Client: A tyrosine, with a leucine beside it, marks a helical site on my target, bacterial capsular synthesis regulator component B. My binder is a nanobody.

Target sequence: MNINDQHGTITDSVPVYEKKNRTAIIMEPCPITALGINNRLVESCGYRRDGIQQAGSLAELRLALAKYQPQLLIMELCGKSESVLDGLRLIAEVQAGSPHTALLVCTALDEPRVLRQLIASGIRGLMLKQEPAIALVHCVQQVLTGKRSFSHRIRQRHLHDAAASKPLTARELDVLTQLFSGKSVTNVALTLCRDIRTVSTHKRNAMLKLGFRNDGELYLQGKWMAMNGPSFVR

Starting binder: QLQLVESGGGLVQAGGSLRLSCTASGSTRDMGWFRQGPGKEREFVAVISASGSKTYYVDSVKGRFTISRDNAKNTLYLQMNSLKSEDTAVYYCAAASSGRNSKLYWGKGTRVTVSS

The predicted pose of the binder on its target:
């Protein structure tokens, strides 16, 4: 078989026009899960191992995205030292800066408010890690053809109106991140170099989009925003 | 329905201390203290996890206030030290009920007044 390979294979064949090579980044903090995803891409989705990069955290993912421009990004929401809000912020950045990258979120966090925000953000695919491996293969195949793919467990959540919802803006995410670090609205304003009234408006709009009517709901029912990746599994 | 009853509020001079209590009528998950000062919206003060192992505070009270709970008595506490005039508020207890339905319940509040 005489296939041109961009990663180190030497052949005697005369090169033809550059053939597409499938490229992916897997961001997954659990090494065993990352290996499982890698193997499924190779075995069932037409990937070569040298076309797949792995990252164990959002920080590593940012480095990989600066160096590579993948066709497919499969990601958990965050790693050990990061939060769900950090993940949502990066997803917004990828959607804005790399719209050709097919983003598939494969998460263990089964929280309806997060799932609604992910759907509203316009990601190409969404599934839960608790689903069978064939669900991953199906989602990958669909998103690579340009379709949106929501797995069975996601569709059972009855999130049918989430696509019409507005996602949290970058400014709203920044305000929430500072609030969940323990800052008051006043200190958030100082930290972000913003007027207190503007920060209060961003907080209020974020709460409305998330369905929180008051600070009690925000802080007692919104703690998932500060969860790290390992804490998703109960 | 879960009921929350606060106690321990009162008048105290700046620099003084108060301990607030909140007794729940049944099992709870996460609990917290919130406050509403004159002319202000209700704001977050502190939250404690169901087990009591994790606590979270607004910056303005870190090092001065300590949230704790006694699950055997279904009681939440807030130890408030080094009180300042800006701590003057009605303090509210909040709790998520135990079970799959995570409704949020509020107490009626207890007034804390810190004089200069």

Consultant: Every structure and binding outcome here is computed from a model of the complex, not measured. Numbering runs sequentially along each chain rather than by an antibody scheme. Mutations are always in the binder, and residues numbered above 116 are the target's.

Client: Tell me whether R29Q+D30E, in the first binding loop, leaves binding better or worse. The start has no reliable pose to show what either residue touches.

Consultant: Worse, by prediction. Removing a positive charge and lengthening an acid leaves the pose unresolved, so no contacts explain the loss.

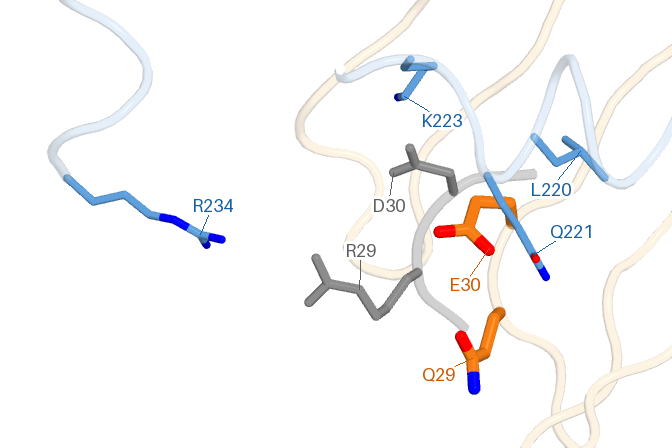
R29Q+D30E, with old side chains in gray, new ones in orange, and target L220, Q221, K223 and R234 in blue. Throughout, dashed lines are the polar contacts of just the one model drawn; the text goes by what most predictions agree on, which may be fewer bonds.

Client: Suppose M31F+G32A goes in at the end of that loop, where the partners are equally unknown. What happens?

Consultant: Binding is expected to weaken. Both residues grow, but with placement still uncertain, neither can be singled out.

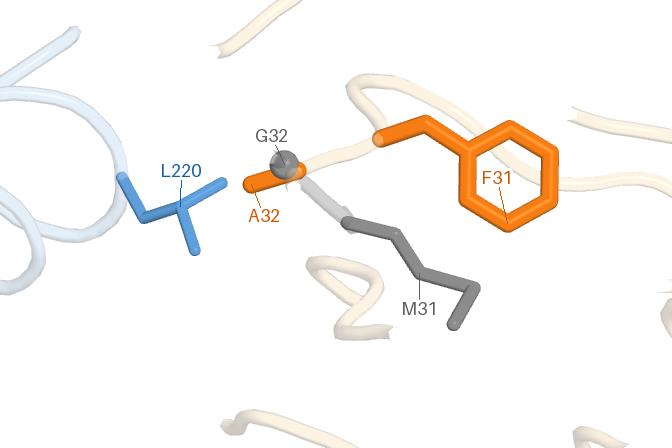
M31F+G32A, shown with target L220.

Client: Does D30N+S102P hurt? It neutralizes the first loop's acid and puts proline in the third loop, again with no known contacts.

Consultant: Yes, it hurts predicted binding. Lost charge or a constrained backbone could be responsible, but no dependable pose emerges. The start remains the baseline.

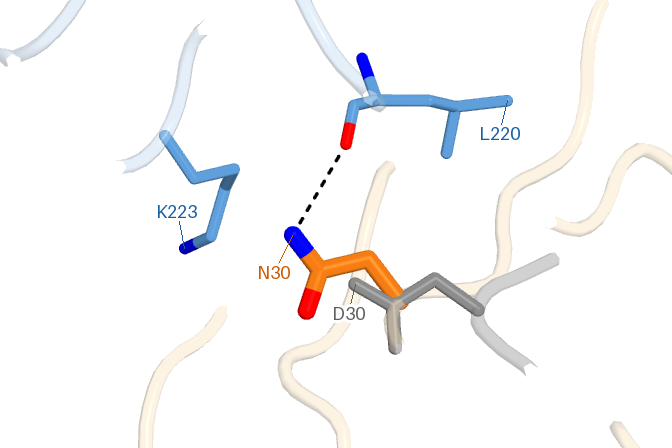
D30N, shown with target L220 and K223.

Client: Which way does affinity move with Y56F? This tyrosine follows the second loop, and its partners are unresolved.

Consultant: Sharply upward, in the model. The binder now has a defined pose, with F56 against target F180, S181, G182 and Y219. Only a hydroxyl is removed, suggesting that this patch prefers a wholly nonpolar ring. This candidate becomes the baseline.

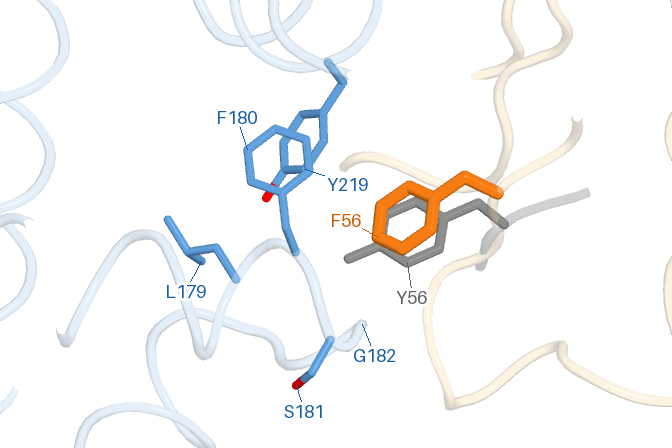
Y56F, shown with target F180, S181, G182 and Y219.

Client: Is A94V worth pursuing? A94, at the base of the third loop, only grazes target L220.

Consultant: Yes, it is predicted to bind far better. Valine's two extra methyl groups rest against L220, probably filling a gap and shielding the leucine from water. The baseline now carries Y56F+A94V.

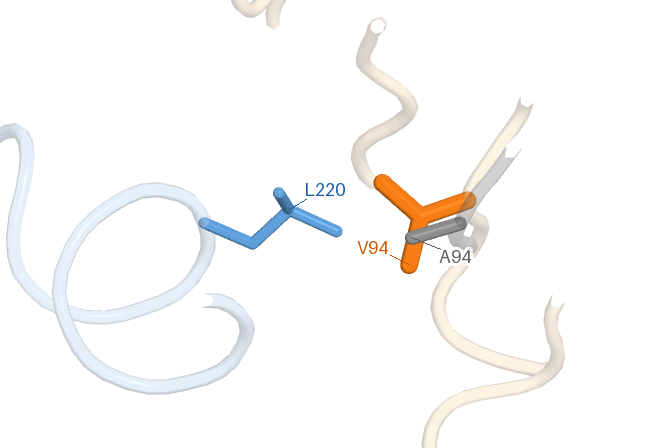
A94V, shown with target L220.

Client: Is binding better or worse with F56I? The ring currently meets target F180, G182 and Y219.

Consultant: Far worse, as modelled. I56 keeps only F180, so a branched side chain apparently cannot span the patch as a flat ring does. Elsewhere, binder L104 gains target Q221, while binder R100 approaches target R157, a potentially repulsive pairing.

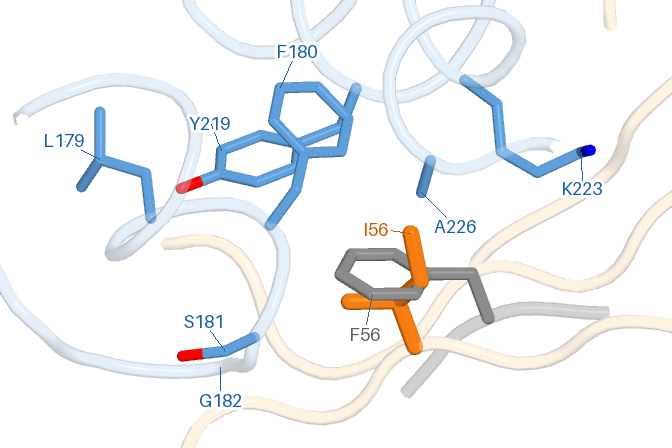
F56I, shown with target F180, G182 and Y219.

Client: Suppose F56Y restores the hydroxyl to that ring beside F180, G182 and Y219, now with V94 present. What happens?

Consultant: Predicted binding weakens greatly, and the pose becomes uncertain. V94 does not appear to make up for a polar tip at position 56.

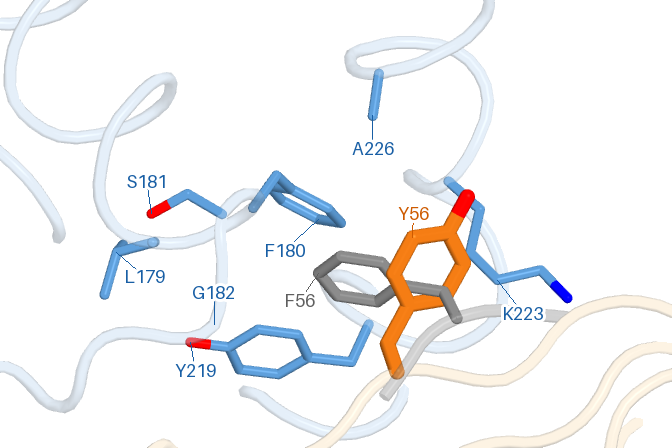
F56Y, shown with target L179, F180, G182 and Y219.

Client: Does F56N, putting a small amide against those same three partners, hurt?

Consultant: Yes, the computed loss is large, and the binder has no settled placement. Asparagine probably offers too little nonpolar surface and is costly to pull out of water. F56 stays.

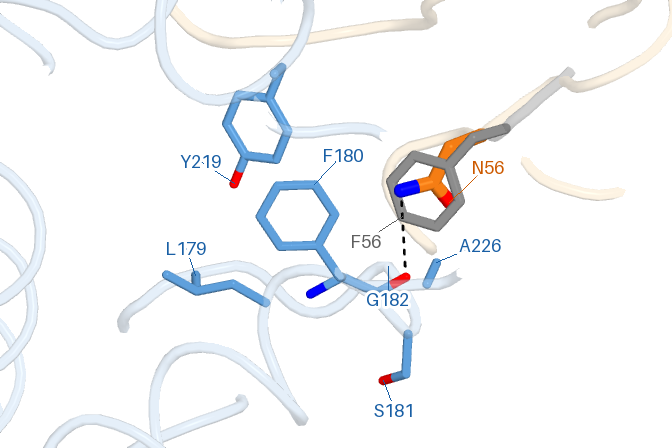
F56N, shown with target F180, G182 and Y219.

Client: Where does affinity go with V47E? V47 lies on the strand entering the second loop and contacts target L220.

Consultant: Steeply downward, by prediction. There is no trustworthy pose, but burying a charge against leucine is a plausible cause.

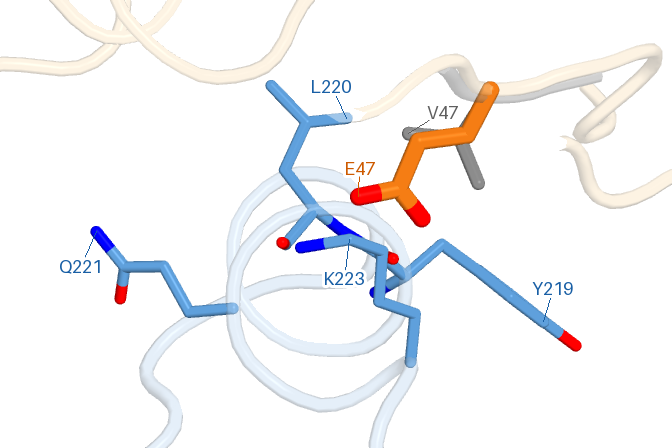
V47E laid onto the earlier design's pose, with target Y219, L220, Q221 and K223.

Client: Is K54W+L104V worth pursuing? K54, in the second loop, touches target S231, and L104, late in the third, touches G216 and E217.

Consultant: Yes, modelled binding is far better. W54 lies against target K223, A226 and M227, while V104 keeps G216 and E217 and adds L220 and Q221. Binder D30 also reaches L220, and binder S51 forms hydrogen bonds to the backbone of R234.

The broad indole may cover more of the helix, and the shorter valine may allow closer seating, but this candidate cannot divide the credit. Both mutations join the baseline.

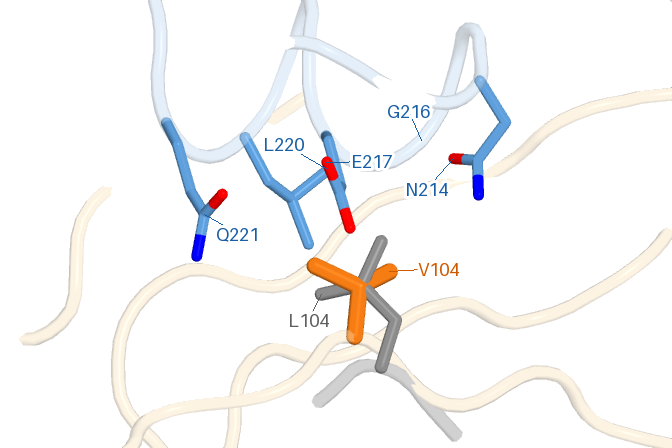
L104V, shown with target G216, E217, L220 and Q221.

Client: Tell me whether V47T+V94A is better or worse. Both valines sit against target L220.

Consultant: Neither; predicted binding is about equal. T47 contacts Y219 instead, A94 hardly reaches L220, and binder F34 picks up that leucine. V104 loses Q221, and S51 loses its backbone-to-backbone bond with R234.

F34 may compensate for the smaller residue at 94, so the value of V94 seems to depend on its neighbors. The baseline keeps both valines.

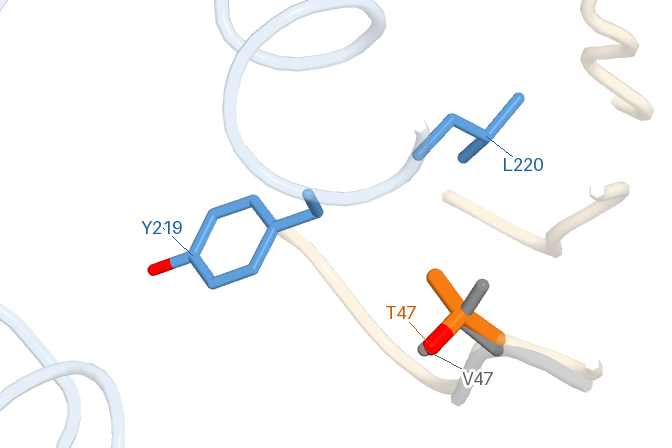
V47T, shown with target Y219 and L220.

Client: Suppose A50S+F56Y is introduced. A50, in the second loop, brushes target R234, and F56 now meets F180, S181, G182, Y219 and A226. What happens?

Consultant: Binding is expected to weaken. S50 still only brushes R234. Y56 hydrogen-bonds to the target backbone from L179 through G182 and keeps F180 and A226, but loses Y219, while S51 loses its bonds to R234. The new hydrogen bonds apparently do not repay those losses, though this pair alone cannot assign blame.

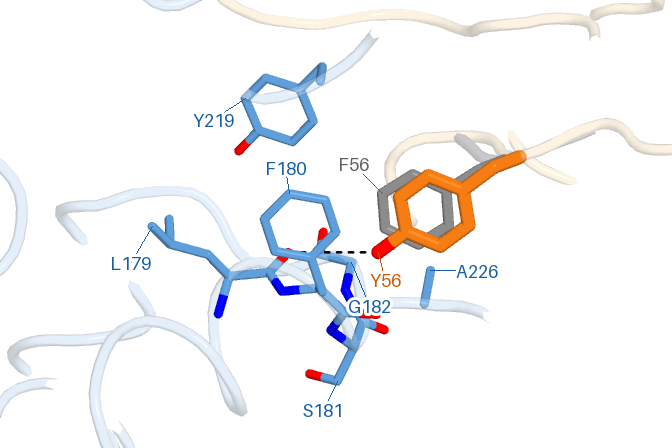
F56Y from the paired mutations, shown with target L179, F180, S181, G182 and Y219.

Client: Does F56Y alone hurt this baseline, starting from those same ring contacts?

Consultant: Yes, predicted binding falls, with the same contacts gained and lost, so A50S is not needed for the decline. Satisfying the hydroxyl probably draws the ring away from Y219. Extra hydrogen bonds need not improve an interface.

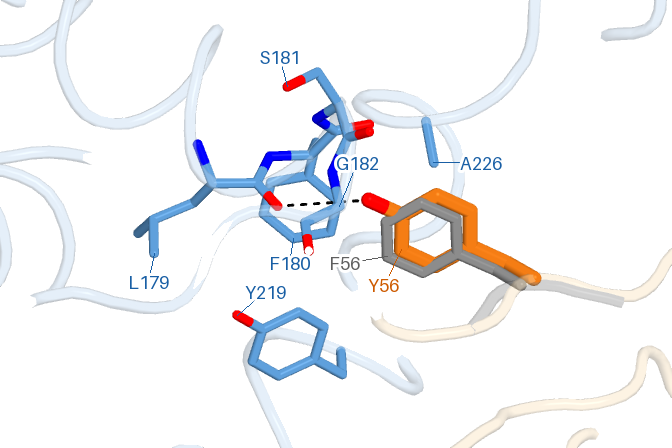
F56Y alone, shown with target L179, F180, S181, G182 and Y219.

Client: Which way does affinity move with S51M? This second-loop serine hydrogen-bonds to target R234's backbone through both its own backbone and its side chain.

Consultant: It stays about level in the model. M51 keeps the backbone bond and trades the hydroxyl's bond for packing against R234, seemingly an even exchange. The baseline retains S51.

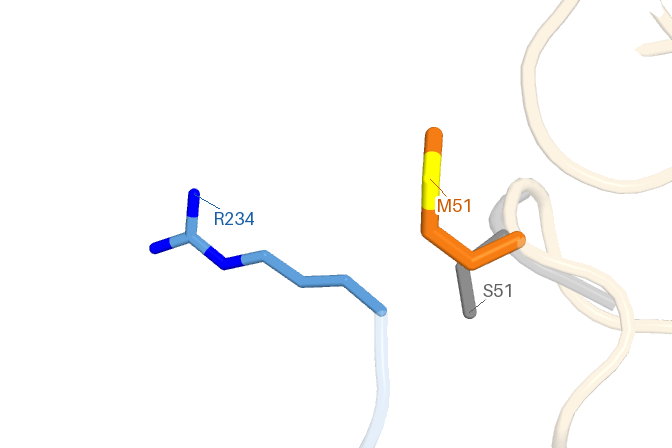
S51M, shown with target R234.

Client: Is W54R worth pursuing? The tryptophan covers target K223, A226 and M227.

Consultant: No, it is predicted to bind worse. R54 only skims K223, M227 and S231, S51 loses its bonds to R234, and F56 loses A226. The indole probably helps seat the whole loop, whereas arginine offers less nonpolar surface and brings positive charge near a lysine.

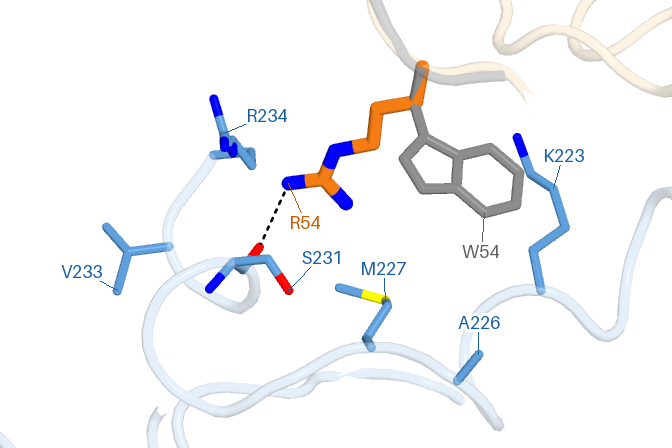
W54R, shown with target K223, A226, M227, S231 and R234.

Client: Does G32F leave binding better or worse? The glycine, just past the first loop, makes marginal contact with target L220.

Consultant: Far worse, by prediction, with no reliable pose. A ring probably crowds the space that L220 occupies. That fits the loss with M31F+G32A, although alanine's own effect is not isolated there.

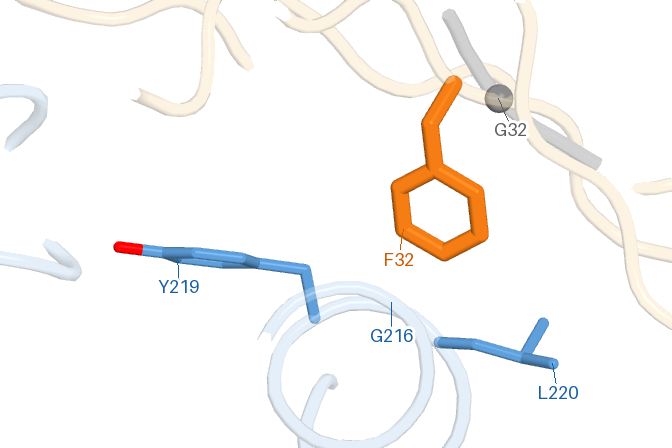
G32F, shown with target G216, Y219 and L220.

Client: Suppose F56V replaces the ring that spans target F180, S181, G182, Y219 and A226. What happens?

Consultant: Modelled binding weakens. V56 scarcely reaches F180 and G182, D30 loses its packing against K223, and S51 loses its bonds to R234. Valine is nonpolar but seems too short to bridge the patch.

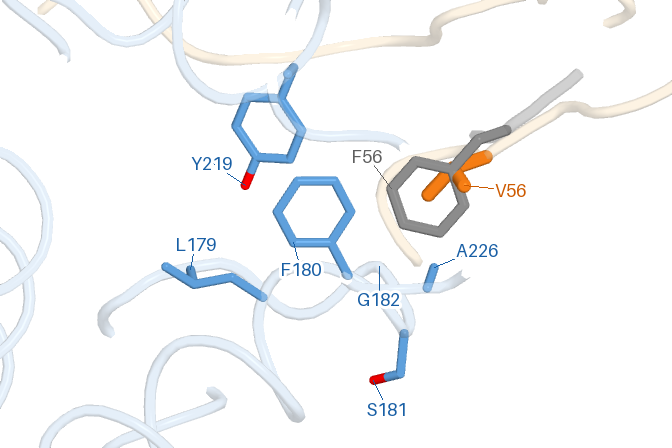
F56V, shown with target F180, G182, Y219 and A226.

Client: Which candidate ranks best overall?

Consultant: The one carrying K54W+Y56F+A94V+L104V. It is predicted to bind far better than the start, with a confidently modelled interface.

Its sequence: QLQLVESGGGLVQAGGSLRLSCTASGSTRDMGWFRQGPGKEREFVAVISASGSWTFYVDSVKGRFTISRDNAKNTLYLQMNSLKSEDTAVYYCVAASSGRNSKVYWGKGTRVTVSS

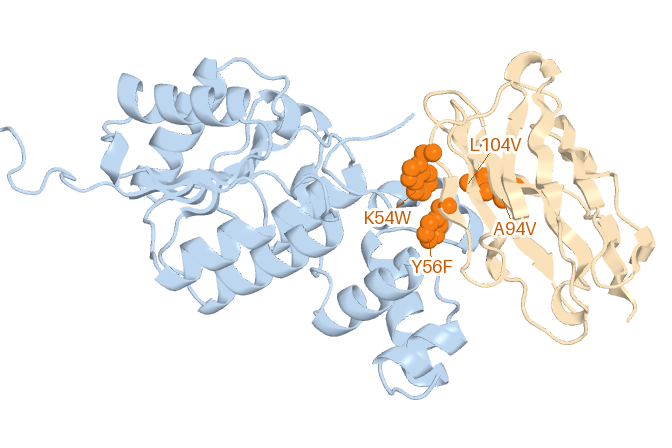
The whole final complex, with the target pale blue, the binder pale orange, and the side chains of K54W+Y56F+A94V+L104V as orange spheres.

Client: What does this target want from a binder?

Consultant: The predictions favor two aromatic anchors: phenylalanine at binder position 56, bridging target F180 and Y219, and tryptophan at 54, over K223, A226 and M227. Around target L220 they favor compact side chains, with valines at 47, 94 and 104, although V47T+V94A is tolerated as a pair.

In the modelled interface, binder F34 and F44 also meet Y219, and W106 meets G216. Polar contacts include a salt bridge from binder D30 to K223, and bonds from binder S51, D59 and K62 to the target backbone at R234, G182 and S181, respectively. Position 51 also accepts methionine.

The predictions argue against a hydroxyl, an amide or a smaller branched side chain at 56, arginine at 54, an acid at 47, and a bulky ring in place of G32.